Mutating an antibody Fv against a DNA-binding protein

The target is a DNA-binding protein, or possibly one domain of it. Its site combines loops and strands, with aromatic and aliphatic side chains among charged and polar ones.

Target sequence: MATQAFDRTPQAPAESPDNKPYFDGCREGKLILGKCKDTGKVFHYPRHVSPFTLSNNVEFVEAKGTGEIYSWSVARGKEPFCVAYVKLDEGPIMLTNIIECDLDALACGQKVKVKFRATEGDGAPVPMFVLA

Starting antibody: VH: QVELVQSGAEVKKPGESLKISCKGSGYTFTNYNIGWVRQAPGKGLEWMGIINIYFGDTRYSPSFQGQVTISADKSISTAYLQWSSLKASDTAMYYCARILNEETMTIYAYWGQGTLVTVSS VL: DIALTQPASVSGSPGQSITISCTGTSSDVGNLVFVSWYQQHPGKAPKLMIYEVIMRASGVSNRFSGSKSGNTASLTISGLQAEDEADYYCSSEINFGGRMVFGGGTKLTVL

Computed backbone of the complex, before any changes:
Amino acid sequence: MATQAFDRTPQAPAESPDNKPYFDGCREGKLILGKCKDTGKVFHYPRHVSPFTLSNNVEFVEAKGTGEIYSWSVARGKEPFCVAYVKLDEGPIMLTNIIECDLDALACGQKVKVKFRATEGDGAPVPMFVLA
Amino acid sequence: QVELVQSGAEVKKPGESLKISCKGSGYTFTNYNIGWVRQAPGKGLEWMGIINIYFGDTRYSPSFQGQVTISADKSISTAYLQWSSLKASDTAMYYCARILNEETMTIYAYWGQGTLVTVSS
Amino acid sequence: DIALTQPASVSGSPGQSITISCTGTSSDVGNLVFVSWYQQHPGKAPKLMIYEVIMRASGVSNRFSGSKSGNTASLTISGLQAEDEADYYCSSEINFGGRMVFGGGTKLTVL
């Protein structure tokens, strides 16, 4: 029997000066990654510190917003939903939700595309993923 | 097999200097950050700081900034924690730990056995 | 600054389930995407059990699971066994600046 993902309004994220580039991007419908200028490697979540060097030599770049399901788990109950790791085409793996889907039909390797979800109040929208 | 082997226990007096070591093996030493964690007797874990081995950059907890020096010698796959002038309050167990994978910053999957430092008159 | 609050102790009987909480004291830890859990037996180094809120470390029993709700992350241990008796620490990266903090620790007693 098919189980449709429950459509709940996400909580507003906690915003701070350190994560401003990320959530500013979300407000523009853009998924922002960090890029280490010393190694050329990209990372999620974007930060002012490179996870590869511990230096501040970073810049912020827009991701394509596409990837594939790396792993997933379904919380069953009255309001079922999916928590997933998505491997972005750029390489980083991010923790997110797969929405607008049949929870019984999910599989690793399925192609996905980012869809930003409005959150409570004046909060930034957050990236979630739909099957592409 | 990833292994971190720390130097042996130390008994020191206040005002003395000390440098303890953490030797990594079973992996490419320069590819992974090493962190240092303090545990005073009967107390919880305190994160002290971290070093990127390849580039040499460090980050410290505010409580330890200026109090210790974290360093490494890539040629012998060894990280160090160093005091210029020990205090009695430095009495604790000190652990080194390696991050889980290259993409993680502060998730410590592999731990040394600890070095007990005792500072007393 | 940022603190992670854990209960000082919890207890349970063999075969039961218990949950240890880890609560952030400010909105800076409200996302809780870098929460990890460490187990420490007396006289031993800490062992990573859970990372990134829900991921089990290699070789960790599926009796250990992680979750979060709001500013609180939780470690759940099902089917308690005597060897689960230990201290448990949560940790989180603070301010996305490459620094981290441990919670104060929780002593788990198996009765």

Numbering runs sequentially along each chain. Antibody residues are marked heavy-chain or light-chain, and the template is the best design so far. All structures and outcomes here are computed from models of the interface, not measured.

Q: What do heavy-chain R59G in CDR-H2 and light-chain F96Y in CDR-L3 do together?

A: Predicted affinity is lower, so the starting antibody remains the template. There, the arginine touches target V49 and hydrogen-bonds to N56 and the L54 backbone, while the phenylalanine meets target N19. Glycine cannot replace those side-chain bonds, but the mutant's placement is too uncertain to assign a cause.

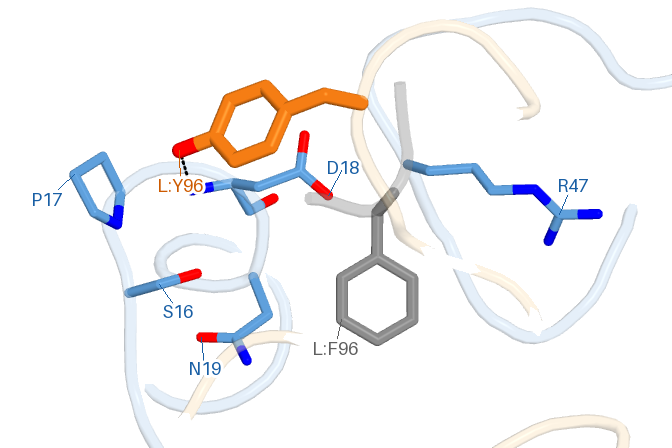
Light-chain F96Y near target D18, N19 and R47, with the old side chain gray, the new one orange and target residues blue. Here and below, any dashes link polar atoms that lie close in one sampled model; some don't hold up in repeat predictions, and the text doesn't count them.

Q: How does heavy-chain I50F in CDR-H2 fare with light-chain E52V in CDR-L2?

A: The pair is predicted to weaken binding and is dropped. The template's isoleucine rests against target L54, and its glutamate hydrogen-bonds to target Y85. Phenylalanine may crowd the leucine, and valine cannot make that bond, though no reliable model shows either effect.

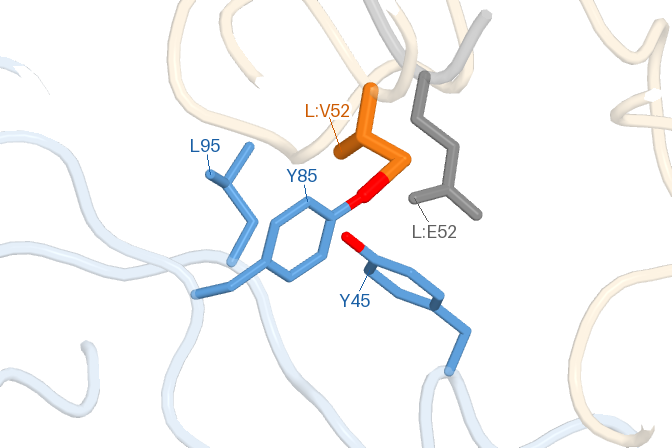
Light-chain E52V with target Y45, Y85 and L95.

Q: What about light-chain M55F in CDR-L2 plus light-chain E93Y in CDR-L3?

A: This mutant is inferior by the score and is set aside. It puts a rigid ring where methionine meets target Y85, and removes the charge that pairs with target R47. Either could matter, and the new contacts cannot be modelled with confidence.

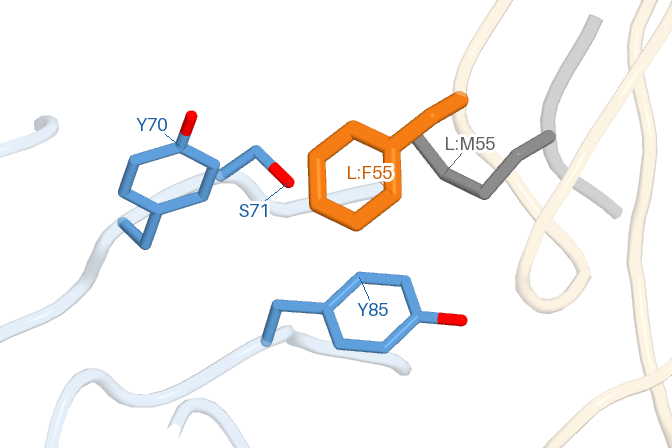
Light-chain M55F with target Y70, S71 and Y85.

Q: What follows from heavy-chain D57N in CDR-H2?

A: Predicted affinity is far higher, and this becomes the template. Aspartate lies against target L54, whereas asparagine hydrogen-bonds to the target T53 backbone, plausibly because its amide can donate a hydrogen bond. Elsewhere, heavy-chain N33 gains a bond to the target P51 backbone and contact with L54, and light-chain I54 reaches target L95.

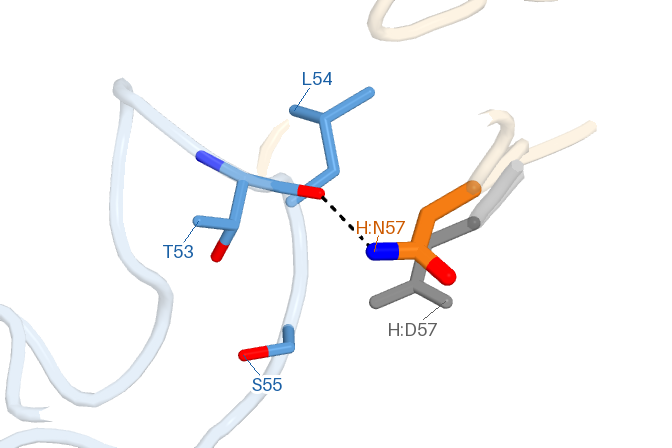
Heavy-chain D57N beside target T53, L54 and S55.

Q: How do heavy-chain I50M and light-chain E93Q compare with this template?

A: They are predicted to weaken binding and are not kept. Methionine still touches target L54, but glutamine reduces the salt bridge with target R47 to a hydrogen bond. Heavy-chain N33 loses its new contacts and heavy-chain M105 leaves target V49, although the light-chain F96 backbone gains a bond to target D18. The missing charge is one possible cause.

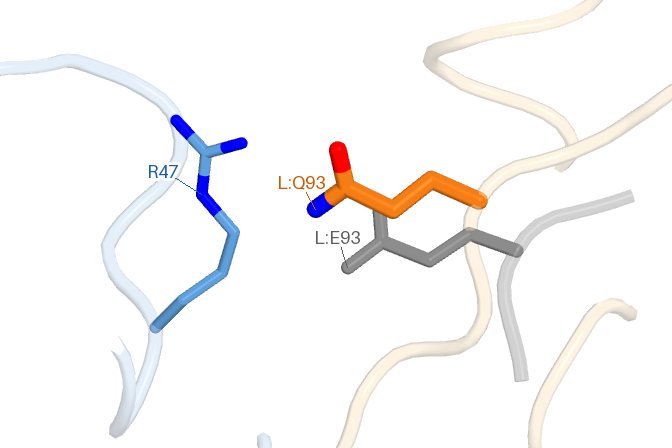
Light-chain E93Q with target R47.

Q: What happens when heavy-chain R59S accompanies light-chain F96Y?

A: Predicted affinity is lower, and the template stands. The short serine holds no lasting contact, giving up arginine's hold on target V49 and the L54 backbone. Tyrosine keeps phenylalanine's contacts with target N19 and Y45, but not D18. Either loss may contribute.

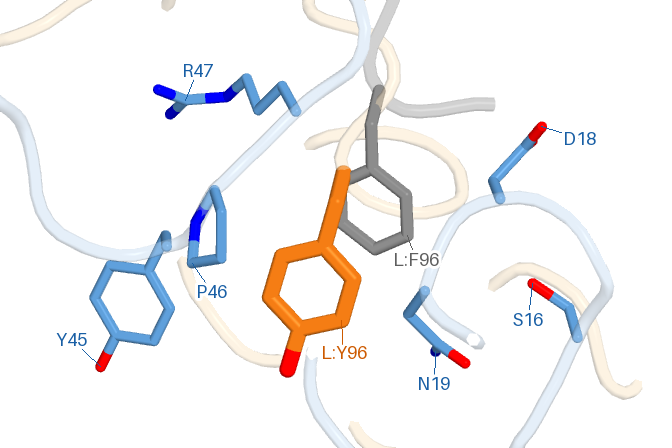
Light-chain F96Y among target D18, N19 and Y45.

Q: What is the effect of heavy-chain N52V in CDR-H2?

A: It is far inferior by the score and is discarded. Asparagine hydrogen-bonds to the target F52 backbone while nestling against T53 and L54. The mutant has no dependable placement, but valine's branched, nonpolar side chain cannot supply that bond, which probably explains the drop.

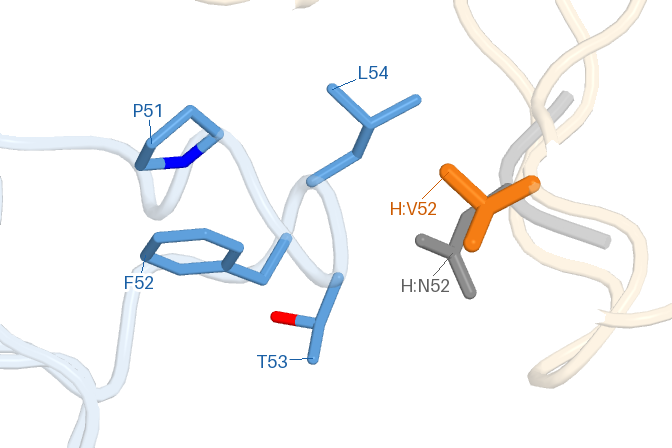
Heavy-chain N52V with target F52, T53 and L54.

Q: And heavy-chain N52R combined with heavy-chain E103I in CDR-H3?

A: Predicted affinity is far lower, so neither is retained. The same asparagine is removed, along with a glutamate that lies against target F52. Arginine may be too long to reproduce the backbone bond, but the binding geometry is uncertain and the mutations are not separated.

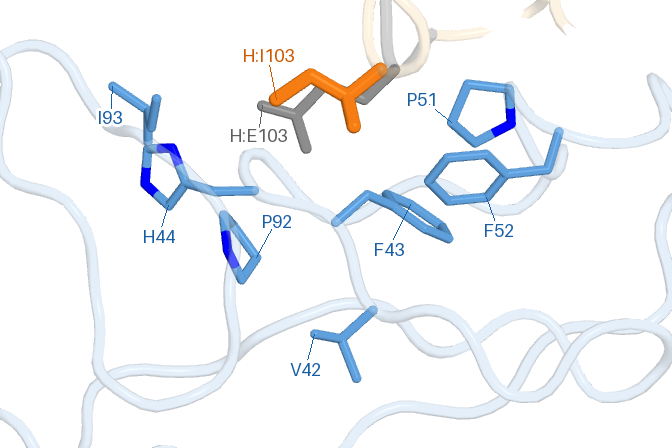
Heavy-chain E103I, overlaid on the template's pose, near target F43, F52 and I93.

Q: What does light-chain G97S in CDR-L3 do?

A: It is predicted to strengthen binding and joins the template. Glycine only grazes target V49, and serine brushes both V49 and D18. Such faint contacts do not explain the gain, though serine might restrain the loop.

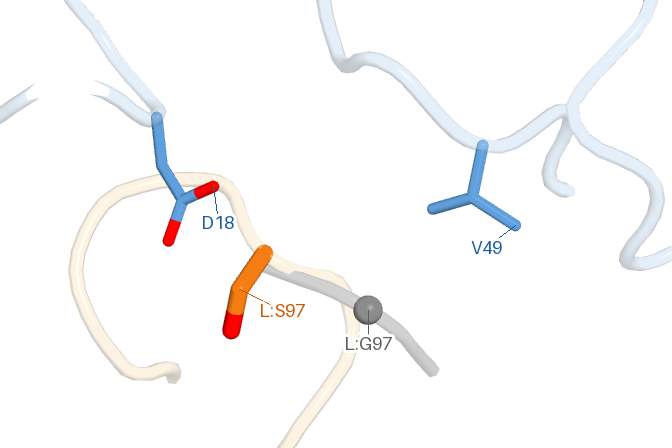
Light-chain G97S with target D18 and V49.

Q: How does heavy-chain M105L in CDR-H3 fare with light-chain V33I in CDR-L1?

A: The mutant is superior by the score, and both mutations carry forward. Leucine keeps methionine's contacts with target R47 and P51 but not V49, while isoleucine, like valine, sits against target Y45. A closer hydrophobic fit is possible, but no new contact accounts for the result.

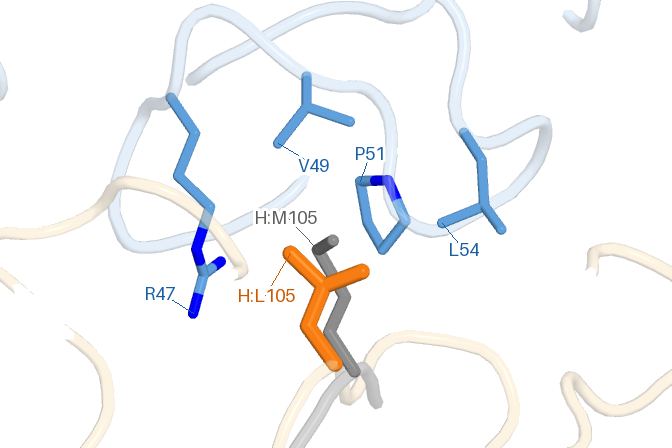
Heavy-chain M105L among target R47, V49 and P51.

Q: What comes of light-chain Y51Q in the framework together with light-chain F96Y?

A: Predicted affinity is about the same, so the template stays. Glutamine turns a glancing contact with target Y85 into a hydrogen bond, while the new tyrosine keeps target N19 but loses Y22 and Y45. Heavy-chain E103 gains target P92 and I93, and light-chain E52 gains L95, but heavy-chain N57 leaves target L54 and light-chain I33 leaves Y45. Gains and losses may cancel.

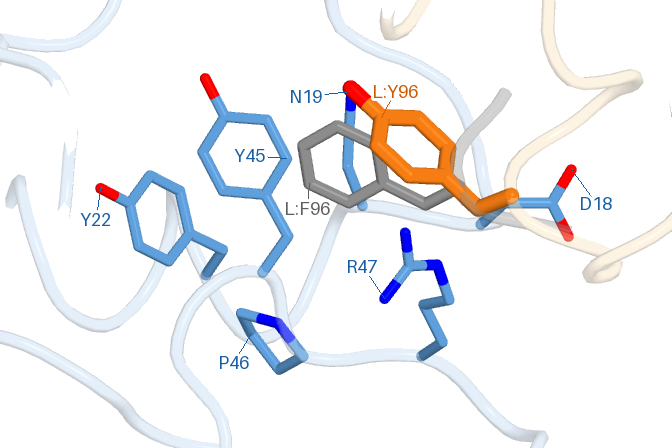
Light-chain F96Y with target N19, Y22 and Y45.

Q: What about light-chain M55V with light-chain F96S?

A: Predicted affinity is higher, making this the template. Valine preserves methionine's contacts with target Y85 and L95. Serine trades the ring's packing against target N19, Y22 and Y45 for side-chain and backbone hydrogen bonds to D18 and contact with R47, while heavy-chain N57 loses touch with target L54. A small hydroxyl may suit this polar patch, although valine could share the credit.

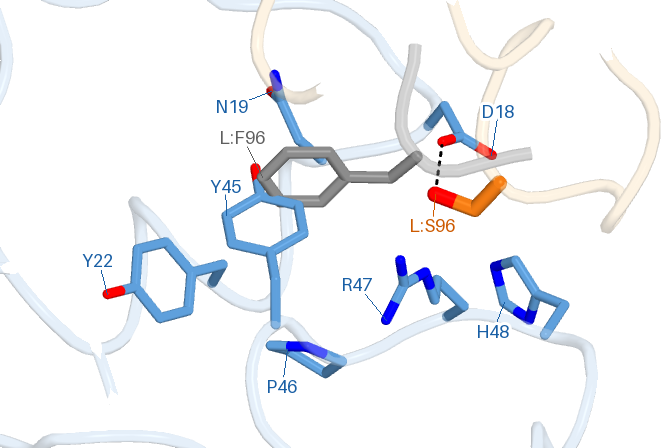
Light-chain F96S with target D18, N19, Y45 and R47.

Q: How does light-chain N31F in CDR-L1 compare?

A: It is roughly level by the score and is not adopted. Asparagine skims target A14, S16 and N19, whereas phenylalanine settles against N19 and Y45. The added packing brings no evident benefit.

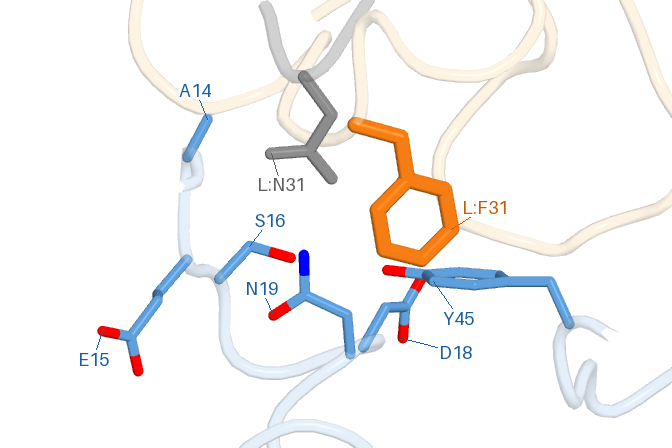
Light-chain N31F near target A14, S16, N19 and Y45.

Q: What happens with heavy-chain L105T?

A: It is predicted to weaken binding greatly, so leucine stays. Threonine retains target P51 but loses R47, probably because it is shorter and more polar. Target D18 also loses its contact with light-chain N95 and its bond to the light-chain S96 backbone.

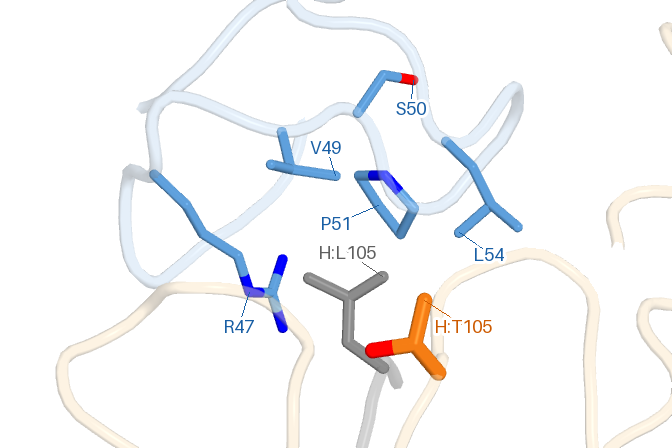
Heavy-chain L105T with target R47, V49 and P51.

Q: What do heavy-chain I51T and heavy-chain F55Y, both in CDR-H2, do?

A: Predicted affinity hardly moves, and the template is unchanged. Threonine, like isoleucine, scarcely reaches target L54, and either aromatic ring lies against target T39 and T53. Heavy-chain N57 regains contact with target L54, but the new hydroxyls appear to add little.

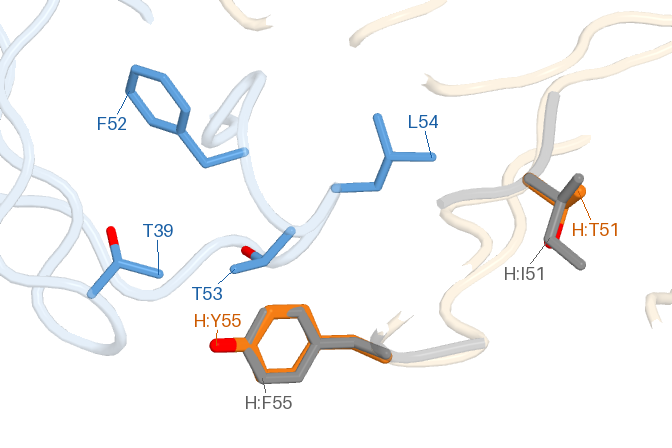
Heavy-chain F55Y and I51T with target T39, T53 and L54.

Q: What is the effect of heavy-chain E103F?

A: The mutant about ties by the score and is not kept. Glutamate and phenylalanine both lean on target F52, which suggests that this contact needs neither a charge nor a ring in particular.

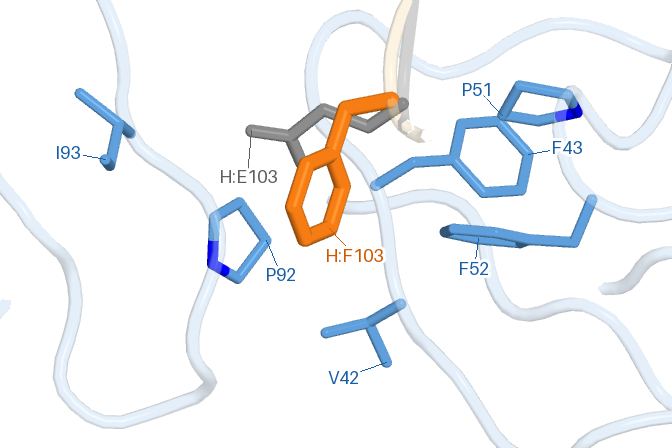
Heavy-chain E103F near target F43, F52 and I93.

Q: How does light-chain E52V fare alone?

A: Predicted affinity is far lower, and glutamate stays. Valine loses the hydrogen bond to target Y85 and most of the contact with L95, and the light-chain S96 backbone loses its bond to target D18. Glutamate's reach and hydrogen-bond acceptor seem important, which may also bear on the earlier pairing with heavy-chain I50F.

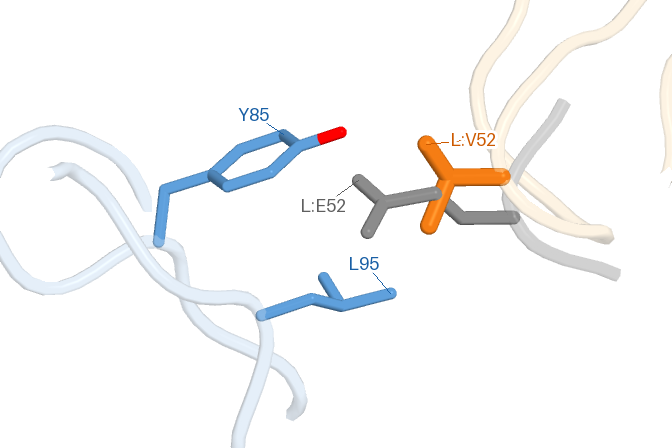
Light-chain E52V with target Y85 and L95.

The best design overall carries heavy-chain D57N and M105L with light-chain V33I, M55V, F96S and G97S. Its predicted affinity is far higher than the starting antibody's, and its interface is modelled with confidence.

Final antibody: VH: QVELVQSGAEVKKPGESLKISCKGSGYTFTNYNIGWVRQAPGKGLEWMGIINIYFGNTRYSPSFQGQVTISADKSISTAYLQWSSLKASDTAMYYCARILNEETLTIYAYWGQGTLVTVSS VL: DIALTQPASVSGSPGQSITISCTGTSSDVGNLIFVSWYQQHPGKAPKLMIYEVIVRASGVSNRFSGSKSGNTASLTISGLQAEDEADYYCSSEINSSGRMVFGGGTKLTVL

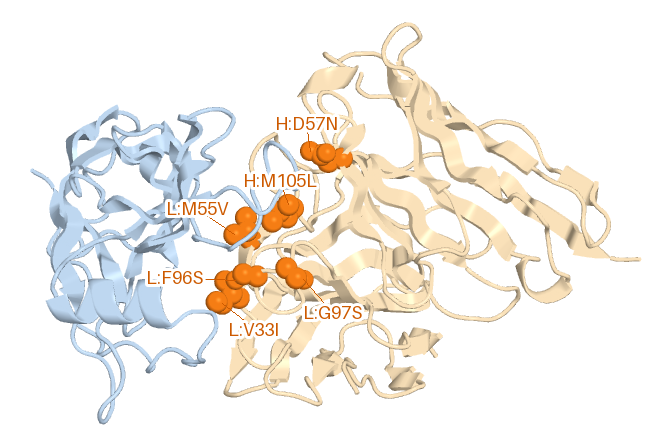
The whole final complex, with the target pale blue, the antibody pale orange and mutated side chains as orange spheres.

Above all, the predictions favor hydrogen bonds to the target backbone from P51 to L54, supplied by heavy-chain N33, N52, N57 and R59, with heavy-chain I50 and F55 packing alongside. At target R47 they favor a leucine-sized hydrophobe at heavy-chain 105 and probably an acid at light-chain 93. Heavy-chain E102 forms another salt bridge, with target K41, but is untested.

Target Y85 and L95 appear best served by glutamate at light-chain 52 with aliphatic neighbours. Near target D18, serine is favored at light-chain 97 and, on evidence from a paired mutation, at 96. Adding rings at light-chain 31 or heavy-chain 103 offers no predicted gain. The changes to avoid most clearly are valine at position 52 of either antibody chain and threonine at heavy-chain 105; shortening heavy-chain R59 or neutralizing light-chain E93 also looks unfavorable, though each is seen only in pairs.